Scientist: What is the target?

Colleague: The tail tube GTA-gp10-like protein from Defluviimonas denitrificans. The binder is a nanobody.

Scientist: Here is the target sequence: MASFFREIMIAWKGVDYPVTASMRLLQRIESRGISLPSMVTNILRGEAQTSHMAYALWVLLVSAGADGVTEEEIYAVLMGASPEEIGPLRDGLILALSPAEIDGKKTDASD

And the starting nanobody, numbered sequentially rather than by an antibody scheme: QVQLQESGGGLVQAGGSLRLSCAASGNTSGIKLMGWYRQAPGKEREFVAAIHTDGLTFYADSVKGRFTISRDNAKNTVYLQMNSLKPEDTAVYYCASTLWGYWGQGTQVTVSS

Backbone model:
Amino acid sequence: MASFFREIMIAWKGVDYPVTASMRLLQRIESRGISLPSMVTNILRGEAQTSHMAYALWVLLVSAGADGVTEEEIYAVLMGASPEEIGPLRDGLILALSPAEIDGKKTDASD
Amino acid sequence: QVQLQESGGGLVQAGGSLRLSCAASGNTSGIKLMGWYRQAPGKEREFVAAIHTDGLTFYADSVKGRFTISRDNAKNTVYLQMNSLKPEDTAVYYCASTLWGYWGQGTQVTVSS
């Protein structure tokens, strides 16, 4: 099934993982009670809950084959790492959760 | 490290326009998302707009349709075109790579009625 979301790269421990946030993955993130539009907005405002970011990143990285990564490990990085280490994770999360912006309306998949 | 330099602030009448610029220098290779935040006296800082190096843009509802963010990747420079300015837009505008903790010093925008 083709995704309407961008394939993006998320770097974890020096390895780039190709991630496409399919509808199934986004629904899994939402199942913990996380509003995706609110998460993106809160990240941009500097108000996002670290636990929500950690879970979302965990779902995405596992889907892309990051073997052995845990939610707790990602949380610890988000709480304690330098801006240079955290930034790529937050950037990747925003991209994965924000489909490409389309000027004007597209009415079907023929494009 | 990264330095952000803002320019373009000033005094303008309501209904007018201003264009803000923010140039990033230093170790910029990892900076993908840059944006603008503003803070009016006595109020909390609020998000205005952001742009990713691949062109994805974000806007606060209060500025959507009036402000346009753009970037020149070759110059590592982000612009905020502010049209139809209102007195409520009066604030110090900060350029930020907020996700990585880098902020400019701020530029004052004052919109008179």

Where does it sit?

Colleague: On a largely helical surface. The binder's Phe47 and Phe58 meet a hydrophobic patch around the target's Leu44, while its CDR3 lies along the target's stretch from Pro83 to Ile94. All structures and binding outcomes here are computed, and none has been measured.

Scientist: Do L56F, G101H and Y102R together leave binding unchanged?

Colleague: No, predicted binding goes down. The binder's Leu56 originally rests on the target's Ala100, and its Tyr102 hydrogen-bonds to Glu84. The mutant has no reliable pose, so the responsible change is unclear.

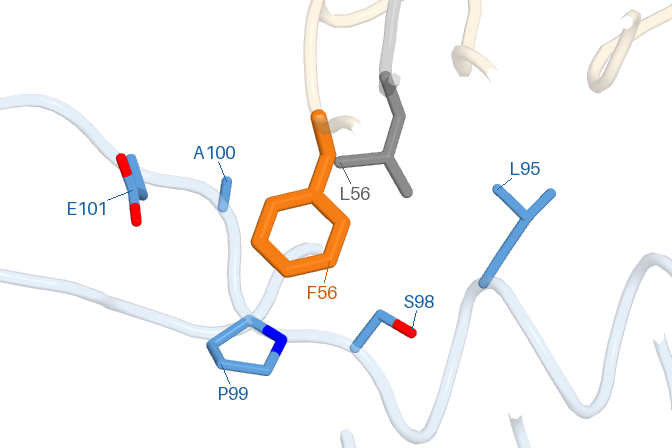
L56F near the target's Ser98 and Ala100, with the old side chain gray, the new one orange and target residues blue. In every panel, a dashed line is a polar contact in that particular model; the discussion ignores those that don't recur across predictions.

Scientist: Do H52R and G55T push affinity up or down?

Colleague: Down, by prediction. In CDR2, the binder's His52 hydrogen-bonds to the target's Asp91 and touches Leu95, while Gly55 has no regular partner. Arginine could suit an aspartate, but this mutant cannot be placed with confidence.

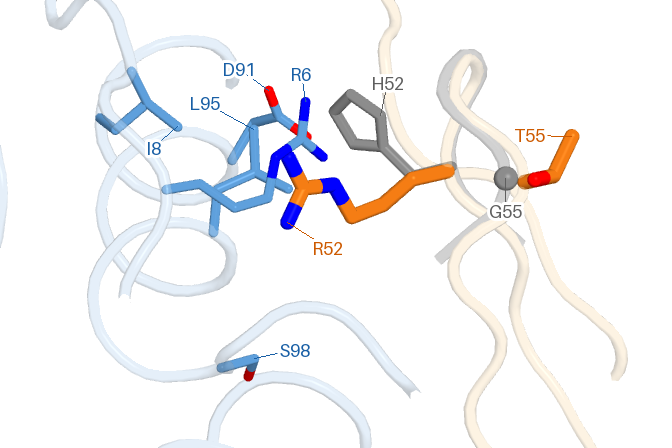
H52R and G55T laid onto the earlier pose, with the target's Asp91 and Leu95.

Scientist: Is the L33Y, L56Y, F58W mutant a downgrade from the incumbent, our best design so far?

Colleague: Yes, a large predicted downgrade, with no dependable pose. The starting binder's Phe58 nestles against the target's Val40, Leu44, Ile94 and Ser98. Three larger rings may crowd the interface.

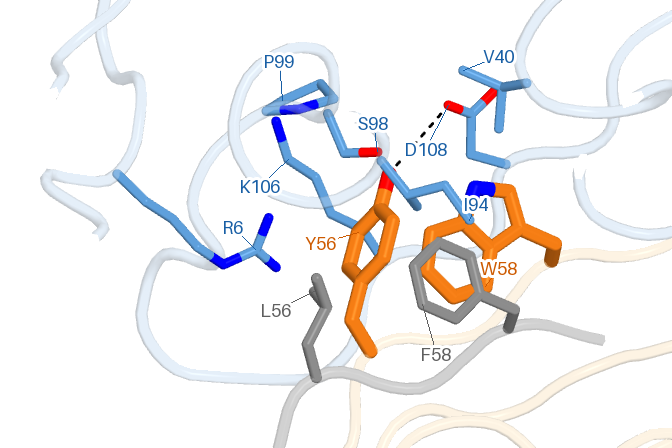
F58W and L56Y with the target's Val40, Ile94 and Ser98.

Scientist: Describe how the T57S, F58T, L99Q mutant binds.

Colleague: Far more weakly in the model, and its placement is uncertain. Threonine shrinks the binder's Phe58, and glutamine puts a polar group where CDR3's Leu99 lies against the target's Arg90 and Ile94. Both plausibly cost hydrophobic contact.

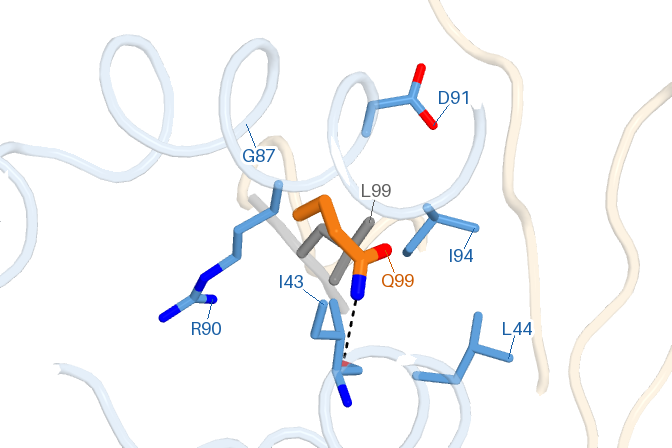
L99Q with the target's Arg90 and Ile94.

Scientist: Do K32G, L33R and T98I make the binder stickier?

Colleague: No, it is predicted to be far less sticky, without a clear pose. In CDR1, glycine removes the Lys32 side chain that leans on the target's Asp91, and arginine brings charge where Leu33 grazes the target's Leu44 and Ile94. Either could hurt.

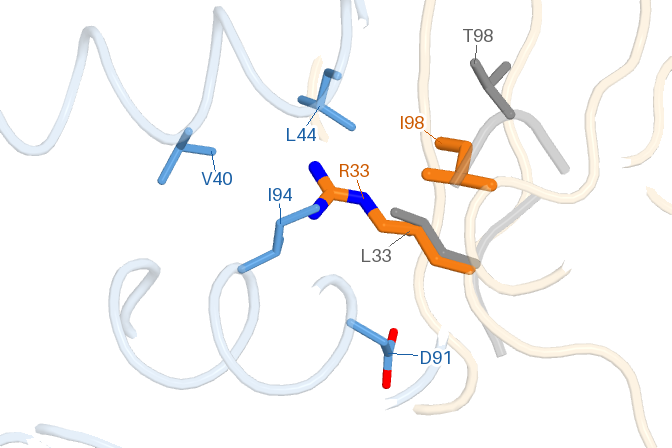
L33R and T98I laid onto the earlier pose, with the target's Leu44, Asp91 and Ile94.

Scientist: Is binding the same after F58M, W100L and Y102E?

Colleague: No, computed binding falls sharply, and no trustworthy pose emerges. Three aromatic rings go, including the binder's Trp100, which covers the target's Pro83, Gly87 and Pro88. The new glutamate might also repel the target's Glu84.

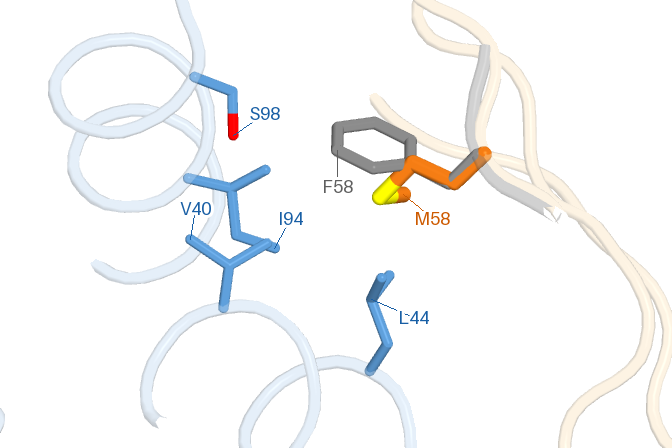
F58M laid onto the earlier pose, with the target's Val40, Leu44 and Ile94.

Scientist: Which way do T57I and F58L move affinity?

Colleague: Down, the prediction says, with the pose unresolved. The binder's Thr57 has no consistent contact to lose, so I suspect leucine fills the hydrophobic patch less well than Phe58. The starting design remains the incumbent.

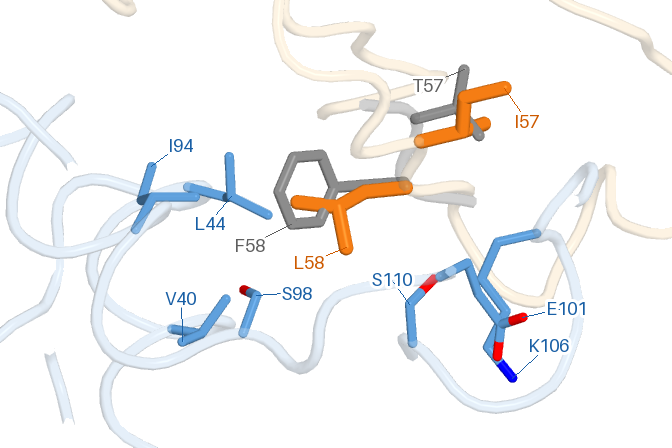
F58L and T57I with the target's Val40, Leu44 and Ile94.

Scientist: Should we consider G55T, T98P and Y102H a downgrade?

Colleague: No, a predicted upgrade, and this mutant becomes the incumbent. The binder's His52 and Trp100 gain packing against the target's Asp91, although His102 gives up the hydrogen bond to Glu84. Thr55 has no lasting contact, and Pro98 only brushes the target's Arg90. Proline may stiffen CDR3 helpfully, but the contacts don't settle it.

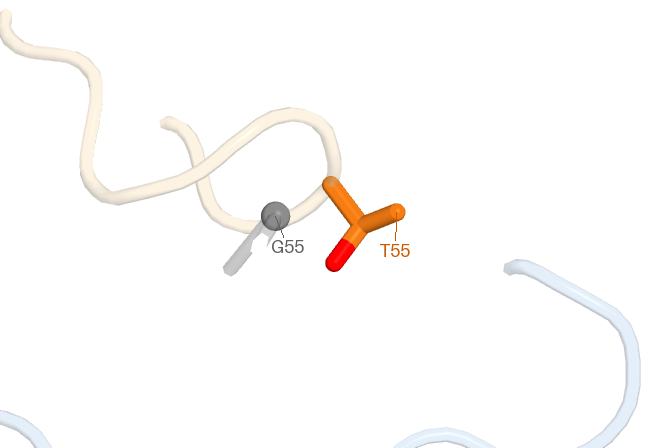
G55T, with no target residue close enough to be drawn.

Scientist: How does adding L56Y and T57Q compare?

Colleague: The mutant is expected to bind much more weakly, and has no convincing pose. The incumbent's Leu56 sits against the target's Ser98 and Thr107, where a ring may be too bulky, though the glutamine could also matter.

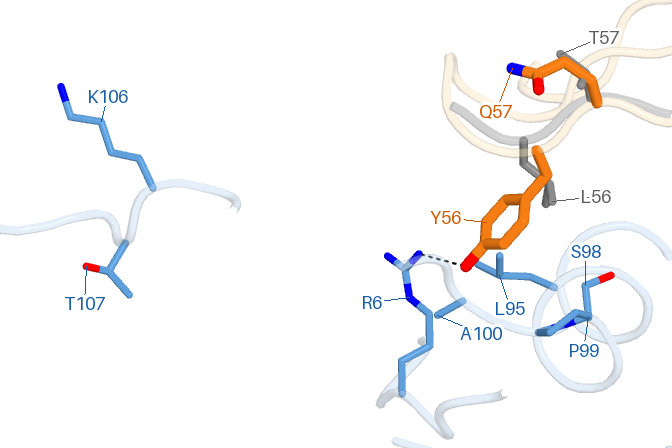
L56Y and T57Q with the target's Ser98 and Thr107.

Scientist: Is the binder stickier with H52R and D54L?

Colleague: Yes, stickier by prediction, and both changes carry forward. The pose shifts, and the binder's Arg52 replaces histidine's hydrogen bond to the target's Asp91 with a salt bridge, still touching Leu95. Position 54 has no stable partner before or after. H52R was also in a losing mutant, so its effect seems to depend on the surrounding sequence.

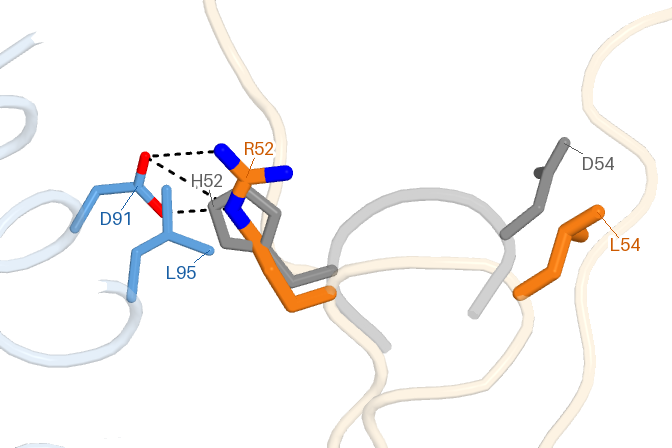
H52R and D54L with the target's Asp91 and Leu95.

Scientist: Do T55W, P98E and W100Y leave binding as it is?

Colleague: No, modelled binding drops steeply. The binder's Glu98 lands near the target's Asp91, like charge against like. The pose moves, Arg52 loses its salt bridge, and Tyr100 lies on the target's Arg90 instead of Gly87, Pro88 and Asp91. Repulsion is a plausible contributor.

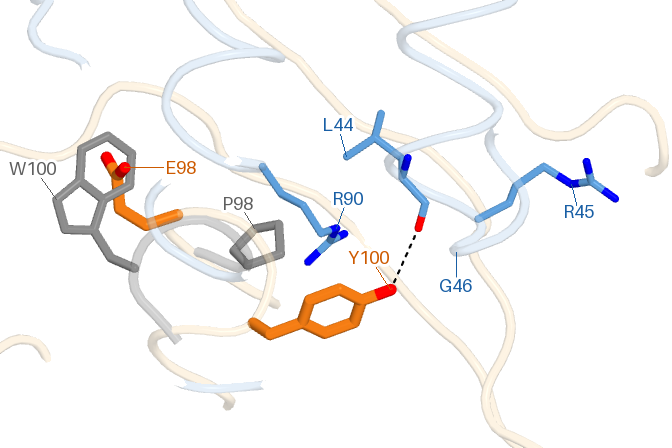
W100Y and P98E, the old binder laid onto the new pose, with the target's Leu44 and Arg90.

Scientist: What is your opinion of L56F with L99I, up or down?

Colleague: Far down in the prediction, with no reliable placement. The incumbent's Leu99 contacts the target's Arg90, Asp91 and Ile94, and its backbone hydrogen-bonds to Arg90. Isoleucine branches closer to the backbone and might disturb that fit, but position 56 also gains a ring again.

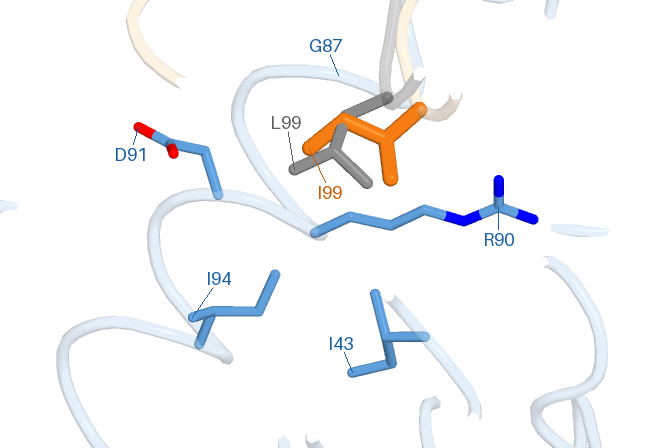
L99I with the target's Arg90, Asp91 and Ile94.

Scientist: Would R52G, L54S and G101S count as a downgrade?

Colleague: No, a computed upgrade, giving a new incumbent. Where glycine had no steady contact, the binder's Ser101 hydrogen-bonds to the target's Arg90 and the backbone of Pro83 and Gly87. Gly52 gives up the salt bridge, but the pose shifts and the binder's Leu33 settles against Asp91 and Leu95. Ser54 stays unengaged. The small hydroxyl at 101 looks valuable, though it arrives with two other changes.

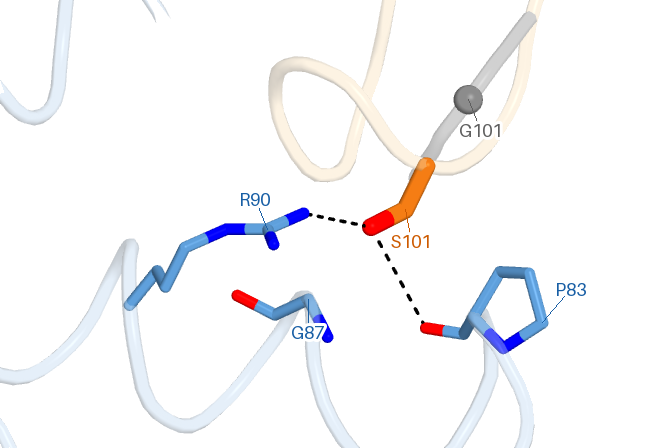
G101S with the target's Pro83, Gly87 and Arg90.

Scientist: Describe binding after L33T and S101I.

Colleague: Far weaker than the incumbent's, as modelled. The binder's Thr33 trades packing on the target's Asp91, Ile94 and Leu95 for a hydrogen bond to Asp91. Ile101 still touches the target's Pro83, but lacks a hydroxyl and loses serine's hydrogen bonds. Leu99's backbone bonds to the target go too.

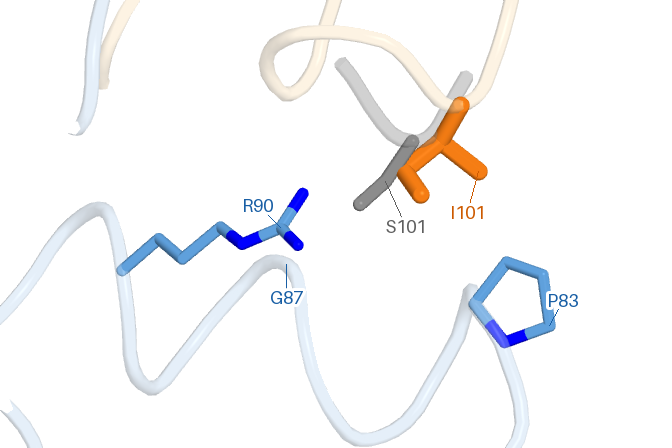
S101I with the target's Pro83, Gly87 and Arg90.

Scientist: Do L33D and L56G add stickiness?

Colleague: No, the mutant is predicted to be much less sticky, and its pose is undetermined. Aspartate puts negative charge where the binder's Leu33 meets the target's Asp91 and two hydrophobic residues, probably a poor match. Glycine also removes the side chain that rests on the target's Ser98.

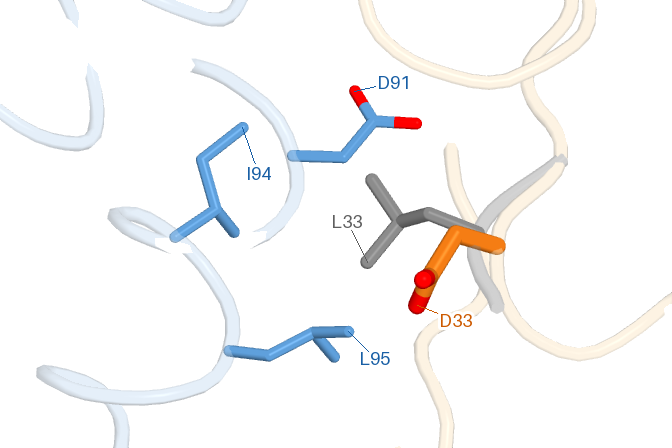
L33D laid onto the earlier pose, with the target's Asp91, Ile94 and Leu95.

Scientist: Does binding stay level with F58Y and S101L?

Colleague: No, predicted binding goes down a long way. The binder's Tyr58 keeps the target's Leu44 and Ile94, adding Val40 and a hydrogen bond to Ser98. Leu101 touches the target's Pro83 and Ile86 but forfeits serine's hydrogen bonds, which I suspect is the greater cost.

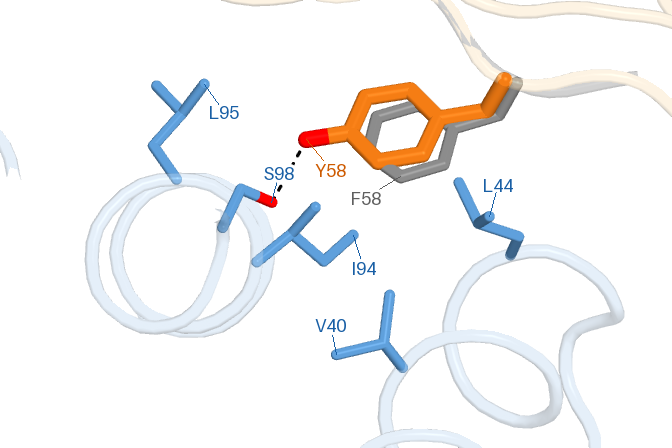
F58Y with the target's Val40, Leu44, Ile94 and Ser98.

Scientist: And do L99N and S101L raise or lower affinity?

Colleague: They lower it, by prediction. The binder's Asn99 hydrogen-bonds to the target's Asp91, but Leu101 hardly reaches Pro83, and in the shifted pose Leu33 loses its packing on Asp91 and Leu95. Again, serine's hydrogen bonds are missing.

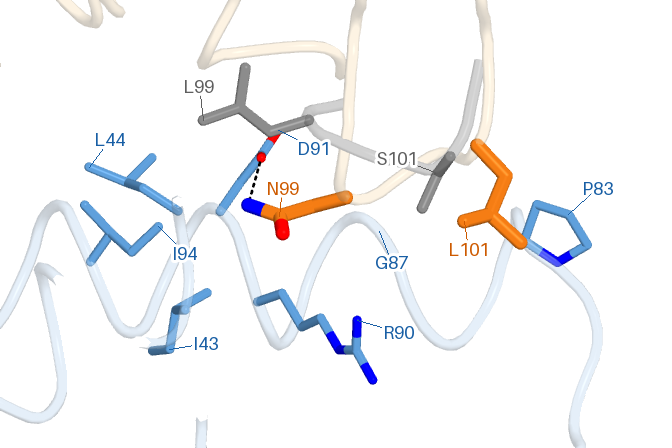
L99N and S101L with the target's Pro83, Arg90 and Asp91.

Scientist: Which design is best overall?

Colleague: The incumbent, carrying H52G, D54S, G55T, T98P, G101S and Y102H relative to the start. It is predicted to bind far better, with a confidently modelled interface.

Its sequence is: QVQLQESGGGLVQAGGSLRLSCAASGNTSGIKLMGWYRQAPGKEREFVAAIGTSTLTFYADSVKGRFTISRDNAKNTVYLQMNSLKPEDTAVYYCASPLWSHWGQGTQVTVSS

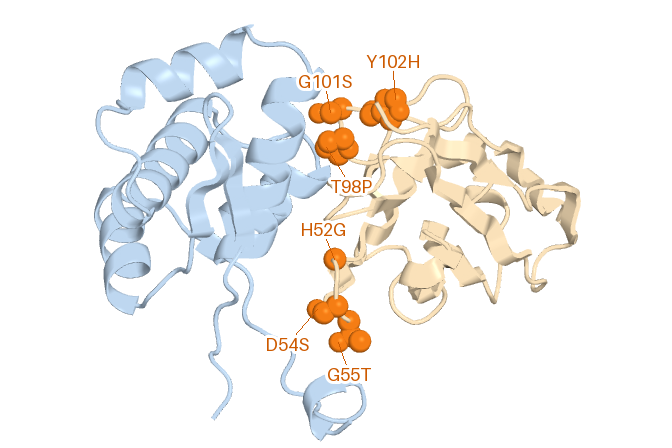
The final complex, target pale blue and binder pale orange, with side chains that differ from the start as orange spheres.

Scientist: So what does this target want from a binder?

Colleague: The predictions favor hydrophobic cover for the target's Leu44, Ile94 and Leu95, supplied by the binder's Phe47, Phe58 and Leu33, with Lys32 also on Leu95. In CDR2, Leu56 rests on the target's Ser98, and Thr55 hydrogen-bonds to Glu101.

In CDR3, they favor Pro98 against the target's Gly87 and Pro88, Leu99 with its backbone bonded to Arg90 and Asp91, and a small hydrogen-bonding serine at 101. The binder's Trp100 ends up against the target's Arg45 and Gly46, hydrogen-bonding to the backbone of Ile43 and Leu44, the latter shared with framework Tyr37.

They disfavor acidic side chains near the target's Asp91, rings at binder position 56, smaller residues at 58 and bulky hydrophobic ones at 101. Every mutant combines changes, so each preference is an inference.